The target is a eukaryotic 2-C-methyl-D-erythritol 2,4-cyclodiphosphate synthase.

Target sequence: MRDGDVGERGAEDYFPSGEFQESATSTKIPCEPAMRIGHGYDIHKMLPRDEPEGWGKCTPQPAVIGGVAFEDFPLGVVAHSDGDVVYHSTTDAILGALGLPDIGQLFPDNDPRWRGANSEQFFDEAVRLMGLRGYRIGNVDVTIIAEKPRLAGRKADMKENIVRICDTIPARVNLKARTHEKLDSVGECRALECHVCVLLEKA

Starting nanobody (VHH), numbered sequentially along the chain: QVQLVESGGGLVQAGGSLRLSCAASGFAVRNNNQYWYRQAPGKEREWVAAILVRWGRIEYADSVKGRFTISRDNAKNTVYLQMNSLKPEDTAVYYCYVSPREKYWGQGTQVTVSA

Computed backbone of the complex, before any changes:
């Protein structure tokens, strides 16, 4: 007898029936790879939060990094959405691993639906598309590069957010933060950036 | 109102067993991933076990594989952690957590394993 046995629901409960068909010509469709690798990168300008006008009519917004708001930080992020470099980079890494259009193509800056939007929506869509293609997270490796704000006390919350959205376990997610050694725009606190590598595996 | 309440902790000698329960109200556990975490004094919170509903998978941290079993009872809306062959290193406050439709932590239950 299996007390509390779970996992009875199949993948069909979460996937729509639609699919793309390859051409039925004489060329055979290759098998999907067992694994796929993707890389994502994002950088955003930072300005004082009280700046009345930002570049390109986007005003600075409170910094949100890895789904964590930094309410006391005096700089804001200039972006069409909430400007979460971690969520954007992870989204792009997943899309790249799938060979799909990038975040800018799927969520254009000029679409008013996304002004100030929670970047979790973009991330959720990439994970949904990953699942439709029959993949799940193998692992995710995140590197945040910023001089400020201080990230050390908030990294656990960021990792938990990524684990939640990626529909995975903590052992498959790593998150690192480092400075840019006071060099260039990031080192001068005029920007923050993020790199993400992702491995997808067949579900 | 959404709630997660852990119970079943206590003091046990090494080699013993405990069964932790996490009763949920206000939502159905079957619609969320269910996780157990633990936190020892002065250490960061550590993941222990998970039920991943979409993938139909159960996963364990390497430190507990073969000793701990996560399960659930949908009729009681409760998640369990059966802990066998307990070691002093398992001493911690144990928390249940659900996501992604809900994002809630329980209050925790203390497990103490004496030598």
């Amino acid at each position: 007898m299996r007390d509390g046995d779970v996992g009875e629901r199949g993948a069909e409960d979460y996937f729509p029936s639609g699919e793309f068909q390859e051409s039925a010509t004489s060329t055979k469709i290759p098998c999907e790879p067992a694994m796929r690798i993707g890389h994502g990168y994002d950088i955003h300008k930072m300005l004082p939060r009280d700046e009345p006008e930002g570049w390109g009519k986007c005003t600075p917004q409170p910094a949100v990094i890895g789904g964590v708001a930094f309410e006391d930080f005096p700089l804001g992020v200039v972006a069409h959405s909430d400007g979460d470099v971690v969520y954007h980079s992870t989204t792009d890494a997943i899309l790249g691993a799938l060979g799909l259009p990038d975040i800018g193509q799927l969520f254009p800056d000029n679409d008013p639906r996304w002004r100030g939007a929670n970047s979790e929506q973009f991330f959720d869509e990439a994970v949904r598309l990953m699942g439709l293609r029959g993949y799940r997270i193998g692992n995710v490796d995140v590197t945040i590069i910023a001089e400020k704000p201080r990230l050390a006390g908030r990294k656990a919350d960021m990792k938990e957010n990524i684990v939640r959205i990626c529909d995975t376990i903590p052992a498959r997610v790593n998150l690192k933060a480092r400075t840019h050694e006071k060099l260039d725009s990031v080192g001068e606190c005029r920007a923050l950036e993020c790199h993400v590598c992702v491995l997808l595996e067949k579900a | 109102q959404v709630q997660l309440v852990e119970s079943g902790g206590g003091l046990v000698q090494a080699g013993g067993s405990l069964r932790l329960s996490c009763a949920a109200s206000g939502f159905a556990v079957r619609n969320n991933n269910q996780y157990w975490y633990r936190q020892a004094p002065g250490k960061e919170r550590e993941w222990v076990a998970a039920i991943l509903v979409r993938w139909g998978r159960i996963e364990y941290a390497d430190s507990v594989k073969g000793r701990f079993t996560i399960s659930r009872d949908n009729a009681k809306n409760t998640v369990y952690l059966q802990m066998n062959s307990l070691k002093p290193e398992d001493t911690a406050v144990y928390y249940c957590y659900v996501s992604p439709r809900e994002k809630y932590w329980g209050q925790g239950t203390q497990v103490t394993v004496s030598a």

Every structure and every verdict on binding here comes from computation, with no experimental measurement behind it.

## Step 1: Ile58Leu

The swap Ile58Leu, in the binder's CDR2, leaves predicted binding about the same. Neither isoleucine nor leucine keeps a steady contact with the target, so rearranging the branches of this hydrophobic side chain gives the interface little to respond to. The starting design remains the current lead.

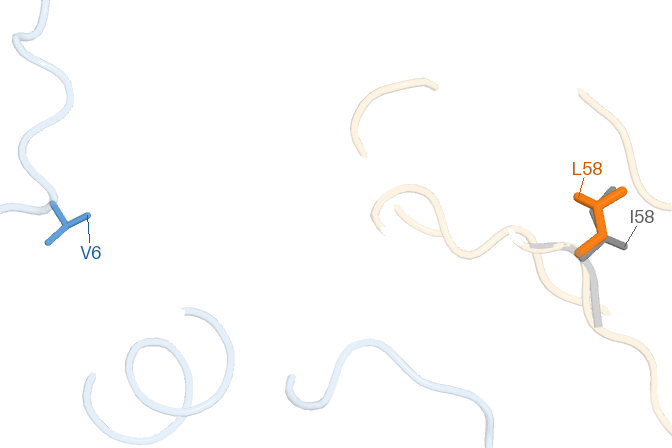
Ile58Leu near the target's Val6, with the old side chain in gray, the new one in orange and the target in blue. These views use one predicted model apiece and draw its polar contacts as dashes; only those that persist from model to model count as bonds in the text.

## Step 2: Pro100Glu

Pro100Glu, in CDR3, makes no appreciable difference to predicted binding. The proline only grazes Arg164, on a target helix. Glutamate could in principle pair with that positive side chain, but it too makes only glancing contact. The binder moves somewhat and its Ser99 gains a hydrogen bond to the same arginine, with no net benefit. Placing opposite charges near each other does not guarantee a salt bridge. The swap is not kept.

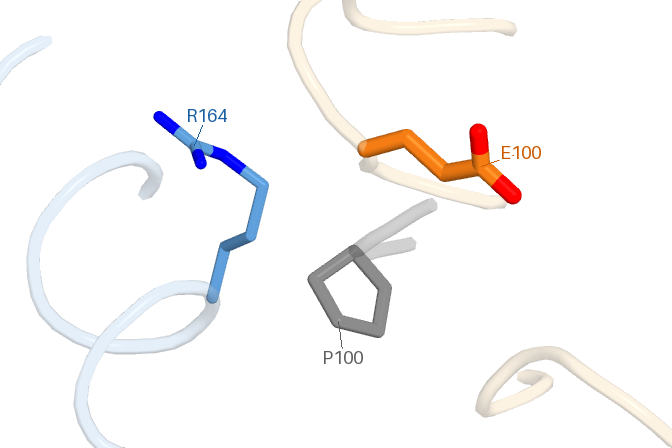
Pro100Glu beside the target's Arg164.

## Step 3: Asn33Ile

With Asn33Ile, in CDR1, predicted binding is much weaker. The asparagine makes a hydrogen bond to Asp167, in a target loop, and the variant can no longer be placed on the target with confidence. Isoleucine is similar in size, but its side chain cannot form hydrogen bonds. A likely explanation is that the target's carboxylate loses a polar partner and faces hydrocarbon instead. Asn33 stays.

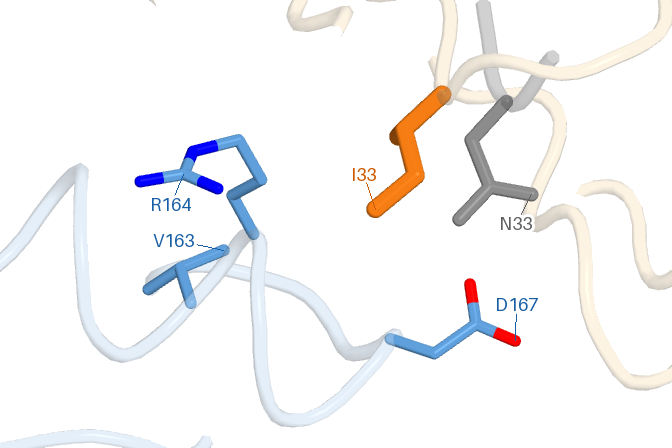
Asn33Ile with the target's Val163, Arg164 and Asp167.

## Step 4: Ser99Ala

Predicted binding holds level after the CDR3 swap Ser99Ala. The serine rests against the target's Arg164, and alanine does likewise, although the binder settles a little differently. Since the swap removes only a hydroxyl group, that group appears dispensable here. The current lead is unchanged.

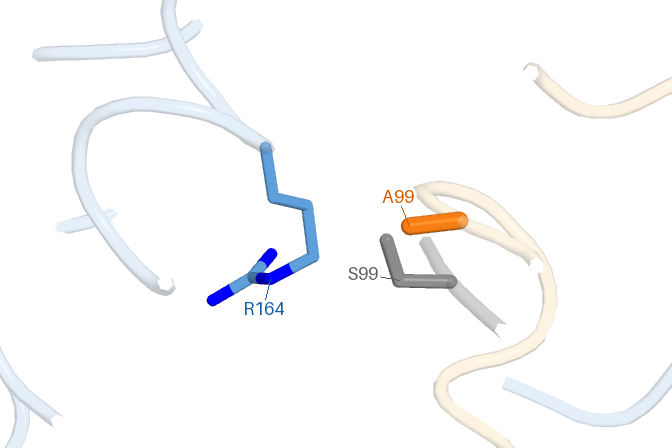
Ser99Ala next to the target's Arg164.

## Step 5: Arg57Val

Arg57Val, in CDR2, brings a predicted gain. The binder's arginine lies against Arg136, on a target strand, putting positive charges close together. The shorter, neutral valine hardly reaches that residue. The binder repositions, its Glu59 forms salt bridges with the target's Arg136 and Arg172, and its Arg54 presses against the target's Asp167. The binder's Tyr35 gives up contact with the target's Val163.

Valine itself contributes little contact, so the benefit probably comes from relieving repulsion and letting a nearby acid engage the target's arginines. This variant becomes the current lead.

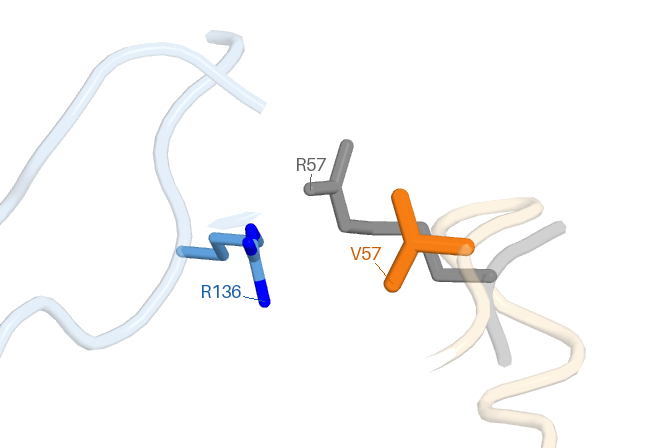
Arg57Val opposite the target's Arg136.

## Step 6: Gly56Arg

Gly56Arg, at the neighboring CDR2 position, is roughly neutral for predicted binding. The glycine has no lasting contact with the target, and the arginine merely brushes Arg2 near the target's N-terminus. The binding position changes somewhat, and the binder's Arg54 loses its packing against the target's Asp167. There seems to be room for a long side chain here but little for it to do. Gly56 is retained.

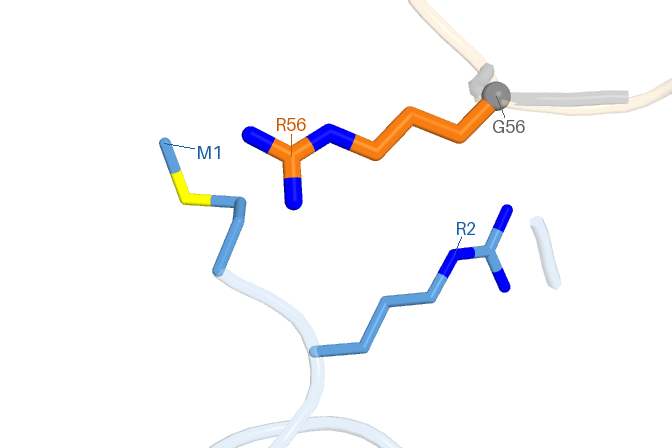
Gly56Arg near the target's Met1 and Arg2.

## Step 7: Ala50Leu

The CDR2 swap Ala50Leu causes a large predicted loss. Alanine's methyl group just reaches Ile169 in the target loop, whereas the leucine variant has no reliable modelled binding position. A larger hydrophobic residue might seem a natural partner for isoleucine, but a light contact need not mean there is space to fill. Leucine probably crowds the loop or the binder side chains around it. The current lead keeps Ala50.

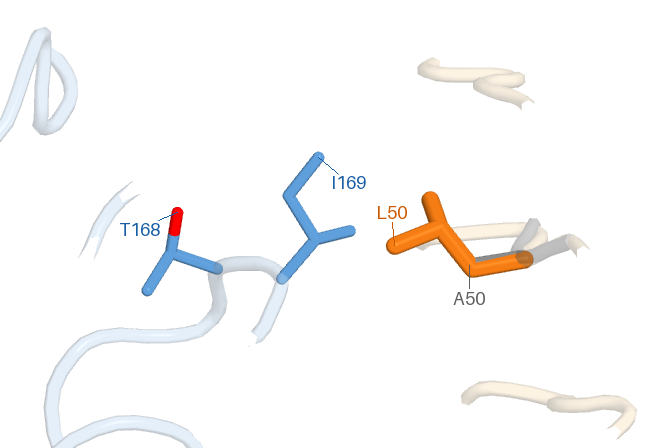
Ala50Leu with the target's Thr168 and Ile169, the variant overlaid on the earlier design's pose.

## Step 8: Leu52Phe

Predicted binding is far weaker with Leu52Phe, also in CDR2. The leucine nestles against the target's Thr168 and Ile169. With phenylalanine, the binder adopts a different pose, in which the ring meets the target's Val163, Ile169 and Pro170. These are chemically suitable partners, but they come with the loss of the earlier arrangement, which suggests that the broad, rigid ring does not fit where leucine sits. The swap is discarded.

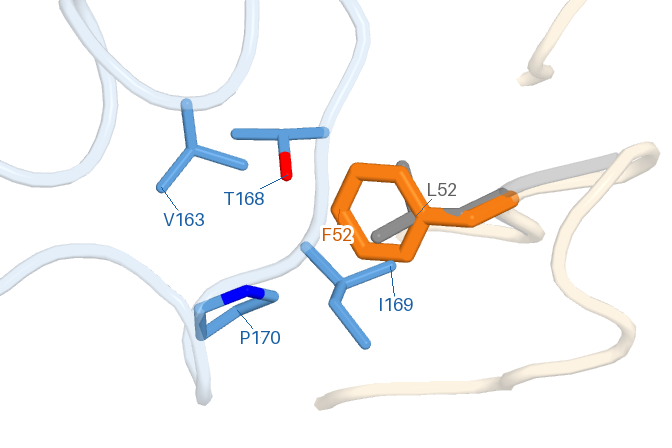
Leu52Phe with the target's Val163, Thr168, Ile169 and Pro170, the old binder overlaid on the new pose.

## Step 9: Leu52Gly

Leu52Gly also produces a large predicted loss. Glycine has no side chain to replace leucine's contact with the target's Thr168 and Ile169, and the modelled complex becomes uncertain. The swap probably leaves a gap against the loop and may also make CDR2 more flexible. Taken with the phenylalanine result, this points to a site that needs filling with a particular shape. Leu52 remains.

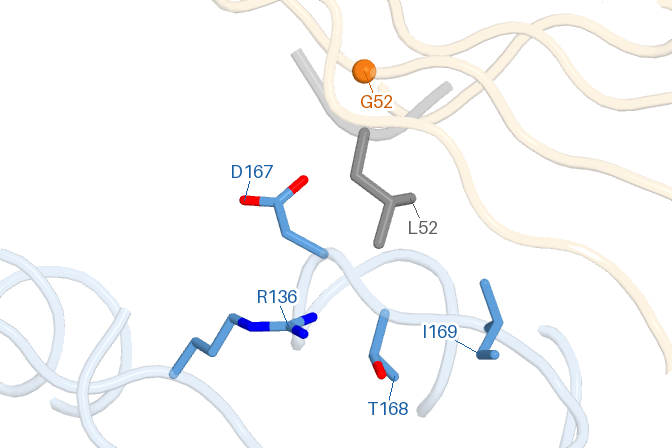
Leu52Gly with the target's Arg136, Asp167, Thr168 and Ile169, the variant overlaid on the earlier design's pose.

## Step 10: Glu59Leu

Glu59Leu, in CDR2, makes predicted binding much weaker. The glutamate forms salt bridges with the target's Arg136 and Arg172 while lying against its Ile169. Leucine preserves the contact with Ile169 but cannot pair with the arginines. Packing is also lost between the binder's Arg54 and the target's Asp167, and between the binder's Pro100 and the target's Arg164. Hydrophobic contact alone appears insufficient at position 59, and the current lead keeps its glutamate.

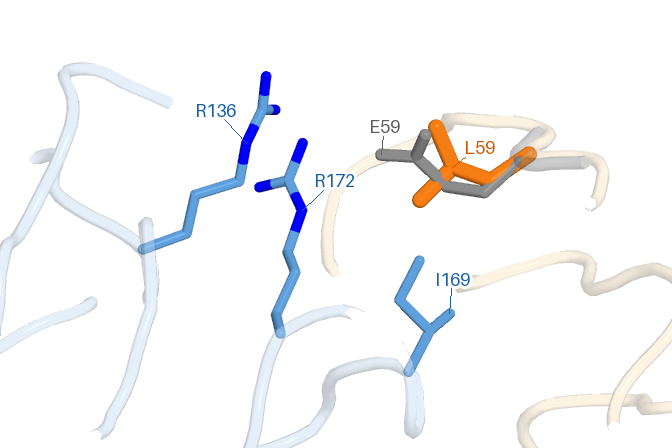
Glu59Leu among the target's Arg136, Ile169 and Arg172.

## Step 11: Pro100Met

Predicted binding is stronger with the CDR3 swap Pro100Met. Proline lies against the target's Arg164, while methionine makes a hydrogen bond to it through the binder's backbone. The binder's Lys103 also gains packing against the target's Glu160 and no longer sits close to the like charge of the target's Arg164.

Removing proline's ring may let CDR3 settle more favorably along this helix. That cannot be the whole explanation, because glutamate also removed the ring and gave no gain, though it was tried before Arg57Val. The contacts reveal no specific role for the methionine side chain. Met100 joins Val57 in the current lead.

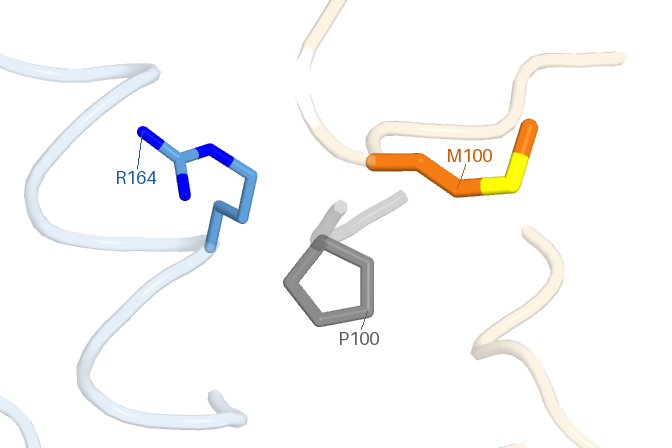
Pro100Met beside the target's Arg164, the old binder overlaid on the new pose.

## Step 12: Ala50Ser

Ala50Ser gives a predicted loss, though a smaller one than leucine gave at this position. Alanine and serine both touch the target's Ile169 only lightly, so the contacts do not explain the difference. One possibility is that the hydroxyl gives up water without finding a partner in these nonpolar surroundings. The two results suggest that position 50 prefers to be both small and nonpolar, and alanine stays.

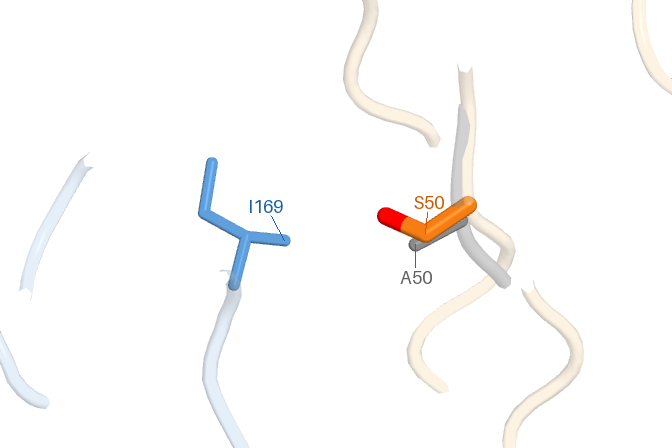
Ala50Ser next to the target's Ile169.

## Step 13: Leu52Gln

After Leu52Gln, predicted binding is far weaker. Leucine's fit against the target's Thr168 and Ile169 gives way to a complex with no dependable pose. Glutamine is fairly close to leucine in bulk but ends in a polar amide, a poor match for isoleucine's hydrocarbon. The position therefore seems to need nonpolar character as well as suitable size. The current lead is unchanged.

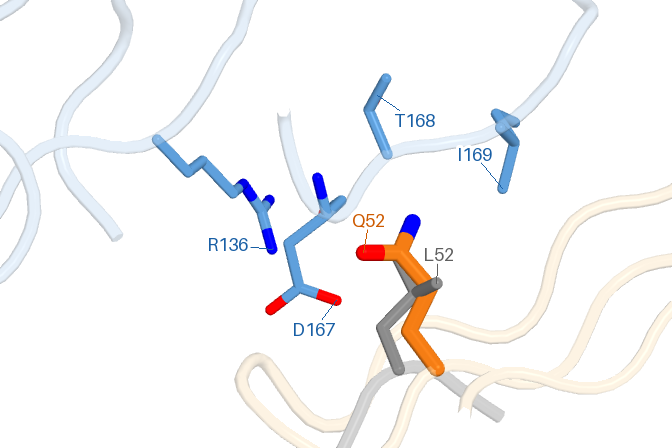
Leu52Gln with the target's Arg136, Asp167, Thr168 and Ile169.

## Step 14: Lys103Arg

A predicted gain follows Lys103Arg, in CDR3. The lysine lies along the target's Glu160, forms a salt bridge with it and makes a hydrogen bond to the target's Asn161. Arginine keeps that hydrogen bond and the packing against Glu160, but moves the salt bridge to Asp157 on the same helix. It also rests against Asp157 and bonds to its backbone.

Both side chains are positive, so the advantage probably lies in arginine's longer reach and its flat guanidinium group, which can donate hydrogen bonds in several directions. Arg103 is carried forward in the current lead.

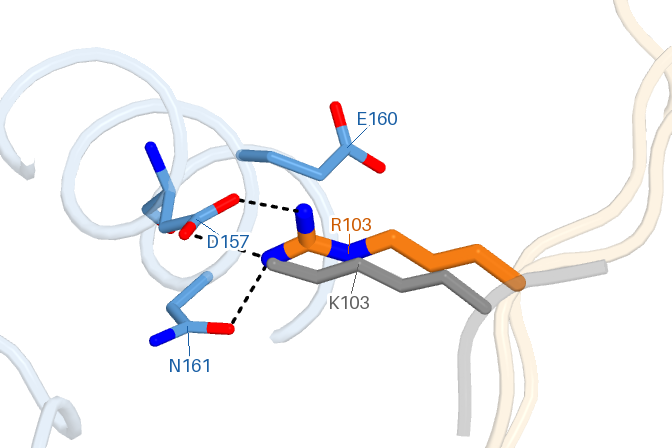
Lys103Arg with the target's Asp157, Glu160 and Asn161.

## Step 15: Leu52Trp

The swap Leu52Trp results in a large predicted loss. Where leucine sits against the target's Thr168 and Ile169, tryptophan leaves the binder without a trustworthy placement. Its indole is bulkier still than phenylalanine's ring and probably cannot be accommodated. Aromatic, polar and absent side chains all fare badly here, consistent with a close fit for leucine, which is kept.

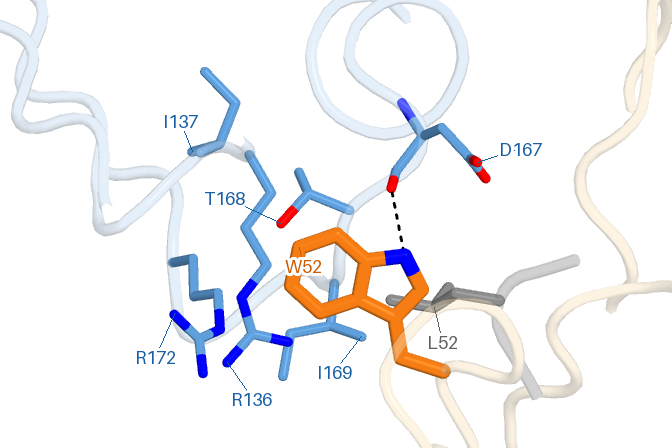
Leu52Trp with the target's Arg136, Ile137, Asp167, Thr168, Ile169 and Arg172.

## Step 16: Arg103Val

Predicted binding falls sharply with Arg103Val. The arginine's salt bridge and hydrogen bonds to the target's Asp157 and Asn161 disappear, leaving only a faint contact between valine and the target's Glu160. Short and uncharged, valine seems to lack both the reach and the chemistry for this acidic helix surface. Arginine fares best at this position, followed by lysine, and it remains in the current lead.

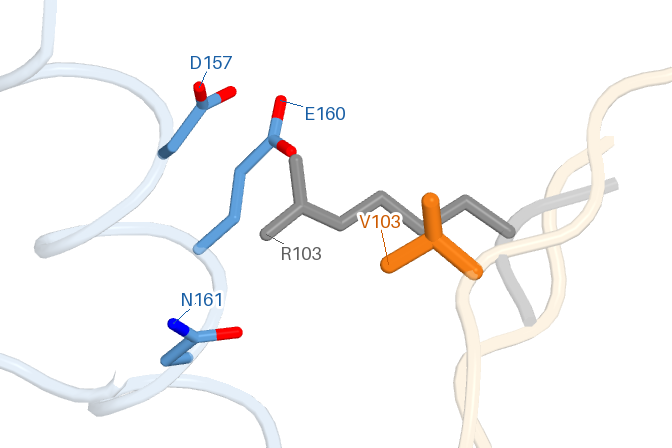
Arg103Val facing the target's Asp157, Glu160 and Asn161.

## Step 17: Trp55Gly

Trp55Gly, in CDR2, leaves predicted binding much weaker. The tryptophan spreads across the target's Met130, Gly131, Arg136 and Asp167 and makes a hydrogen bond to the backbone of Asp167. With glycine, no convincing bound arrangement emerges. The indole probably acts as an anchor spanning helix, strand and loop, although removing it entirely cannot separate the value of its surface from that of its hydrogen bond. Trp55 is retained.

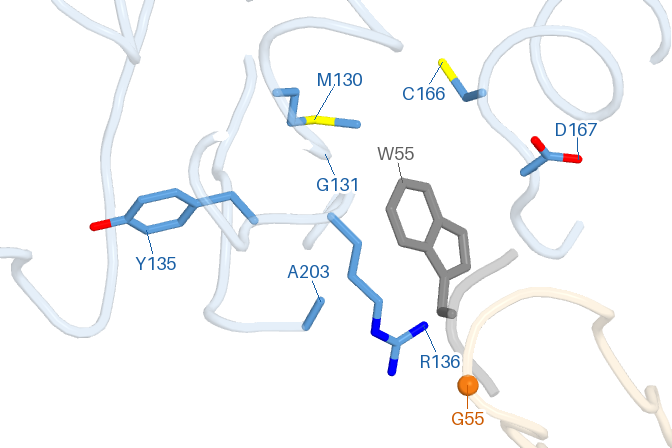
Trp55Gly with target residues including Met130, Gly131, Arg136 and Asp167, the variant overlaid on the earlier design's pose.

## Step 18: Glu59Val

Glu59Val leads to a large predicted loss. The glutamate's salt bridges to the target's Arg136 and Arg172 are gone, and the shorter valine only skims the target's Ile169. Leucine maintained that nonpolar contact and also fared much worse than glutamate, so the missing negative charge is the likeliest common cause. The swap is not kept.

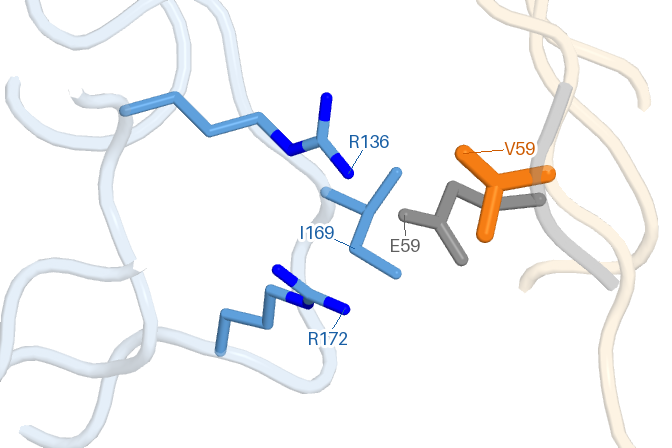
Glu59Val among the target's Arg136, Ile169 and Arg172.

## The final design

The best design overall is the lead from step 14, carrying Arg57Val, Pro100Met and Lys103Arg. Its predicted binding is far stronger than that of the starting nanobody, and its interface is modelled with confidence.

Final sequence: QVQLVESGGGLVQAGGSLRLSCAASGFAVRNNNQYWYRQAPGKEREWVAAILVRWGVIEYADSVKGRFTISRDNAKNTVYLQMNSLKPEDTAVYYCYVSMRERYWGQGTQVTVSA

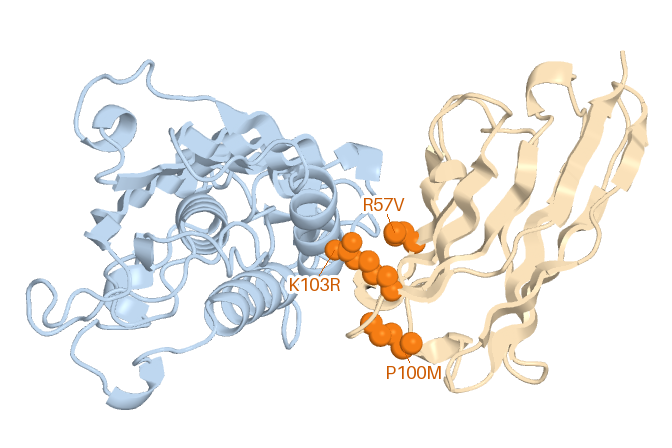
The whole final complex, with the target in pale blue, the binder in pale orange and the side chains that differ from the start as orange spheres.

## What this target wants from a binder

The predictions favor a close fit around the target's Asp167 to Pro170. On the binder, that means a hydrogen-bonding asparagine at 33, a small nonpolar alanine at 50, leucine at 52 and a broad tryptophan at 55. The binder's Tyr35, Tyr37, Trp47 and Arg54 also contact this stretch, and its Tyr97 contacts the target's Glu160, but their importance was not tested by swaps.

Around that center, the predictions favor complementary charges: glutamate at binder position 59 for the target's Arg136 and Arg172, a neutral residue such as valine at 57, and arginine at 103 for the helix bearing the target's Asp157, Glu160 and Asn161. Methionine is preferred to proline at 100, though its hydrogen bond is not among the final model's main contacts and the reason remains uncertain. Binder positions 56, 58 and 99 tolerate the swaps tried without benefiting.

The changes to avoid, on these predictions, are a positive charge at binder position 57 beside the target's Arg136, added bulk or polarity at 50 or 52, removal of the side chain at 52 or 55, and hydrocarbon in place of the polar and charged groups at 33, 59 and 103.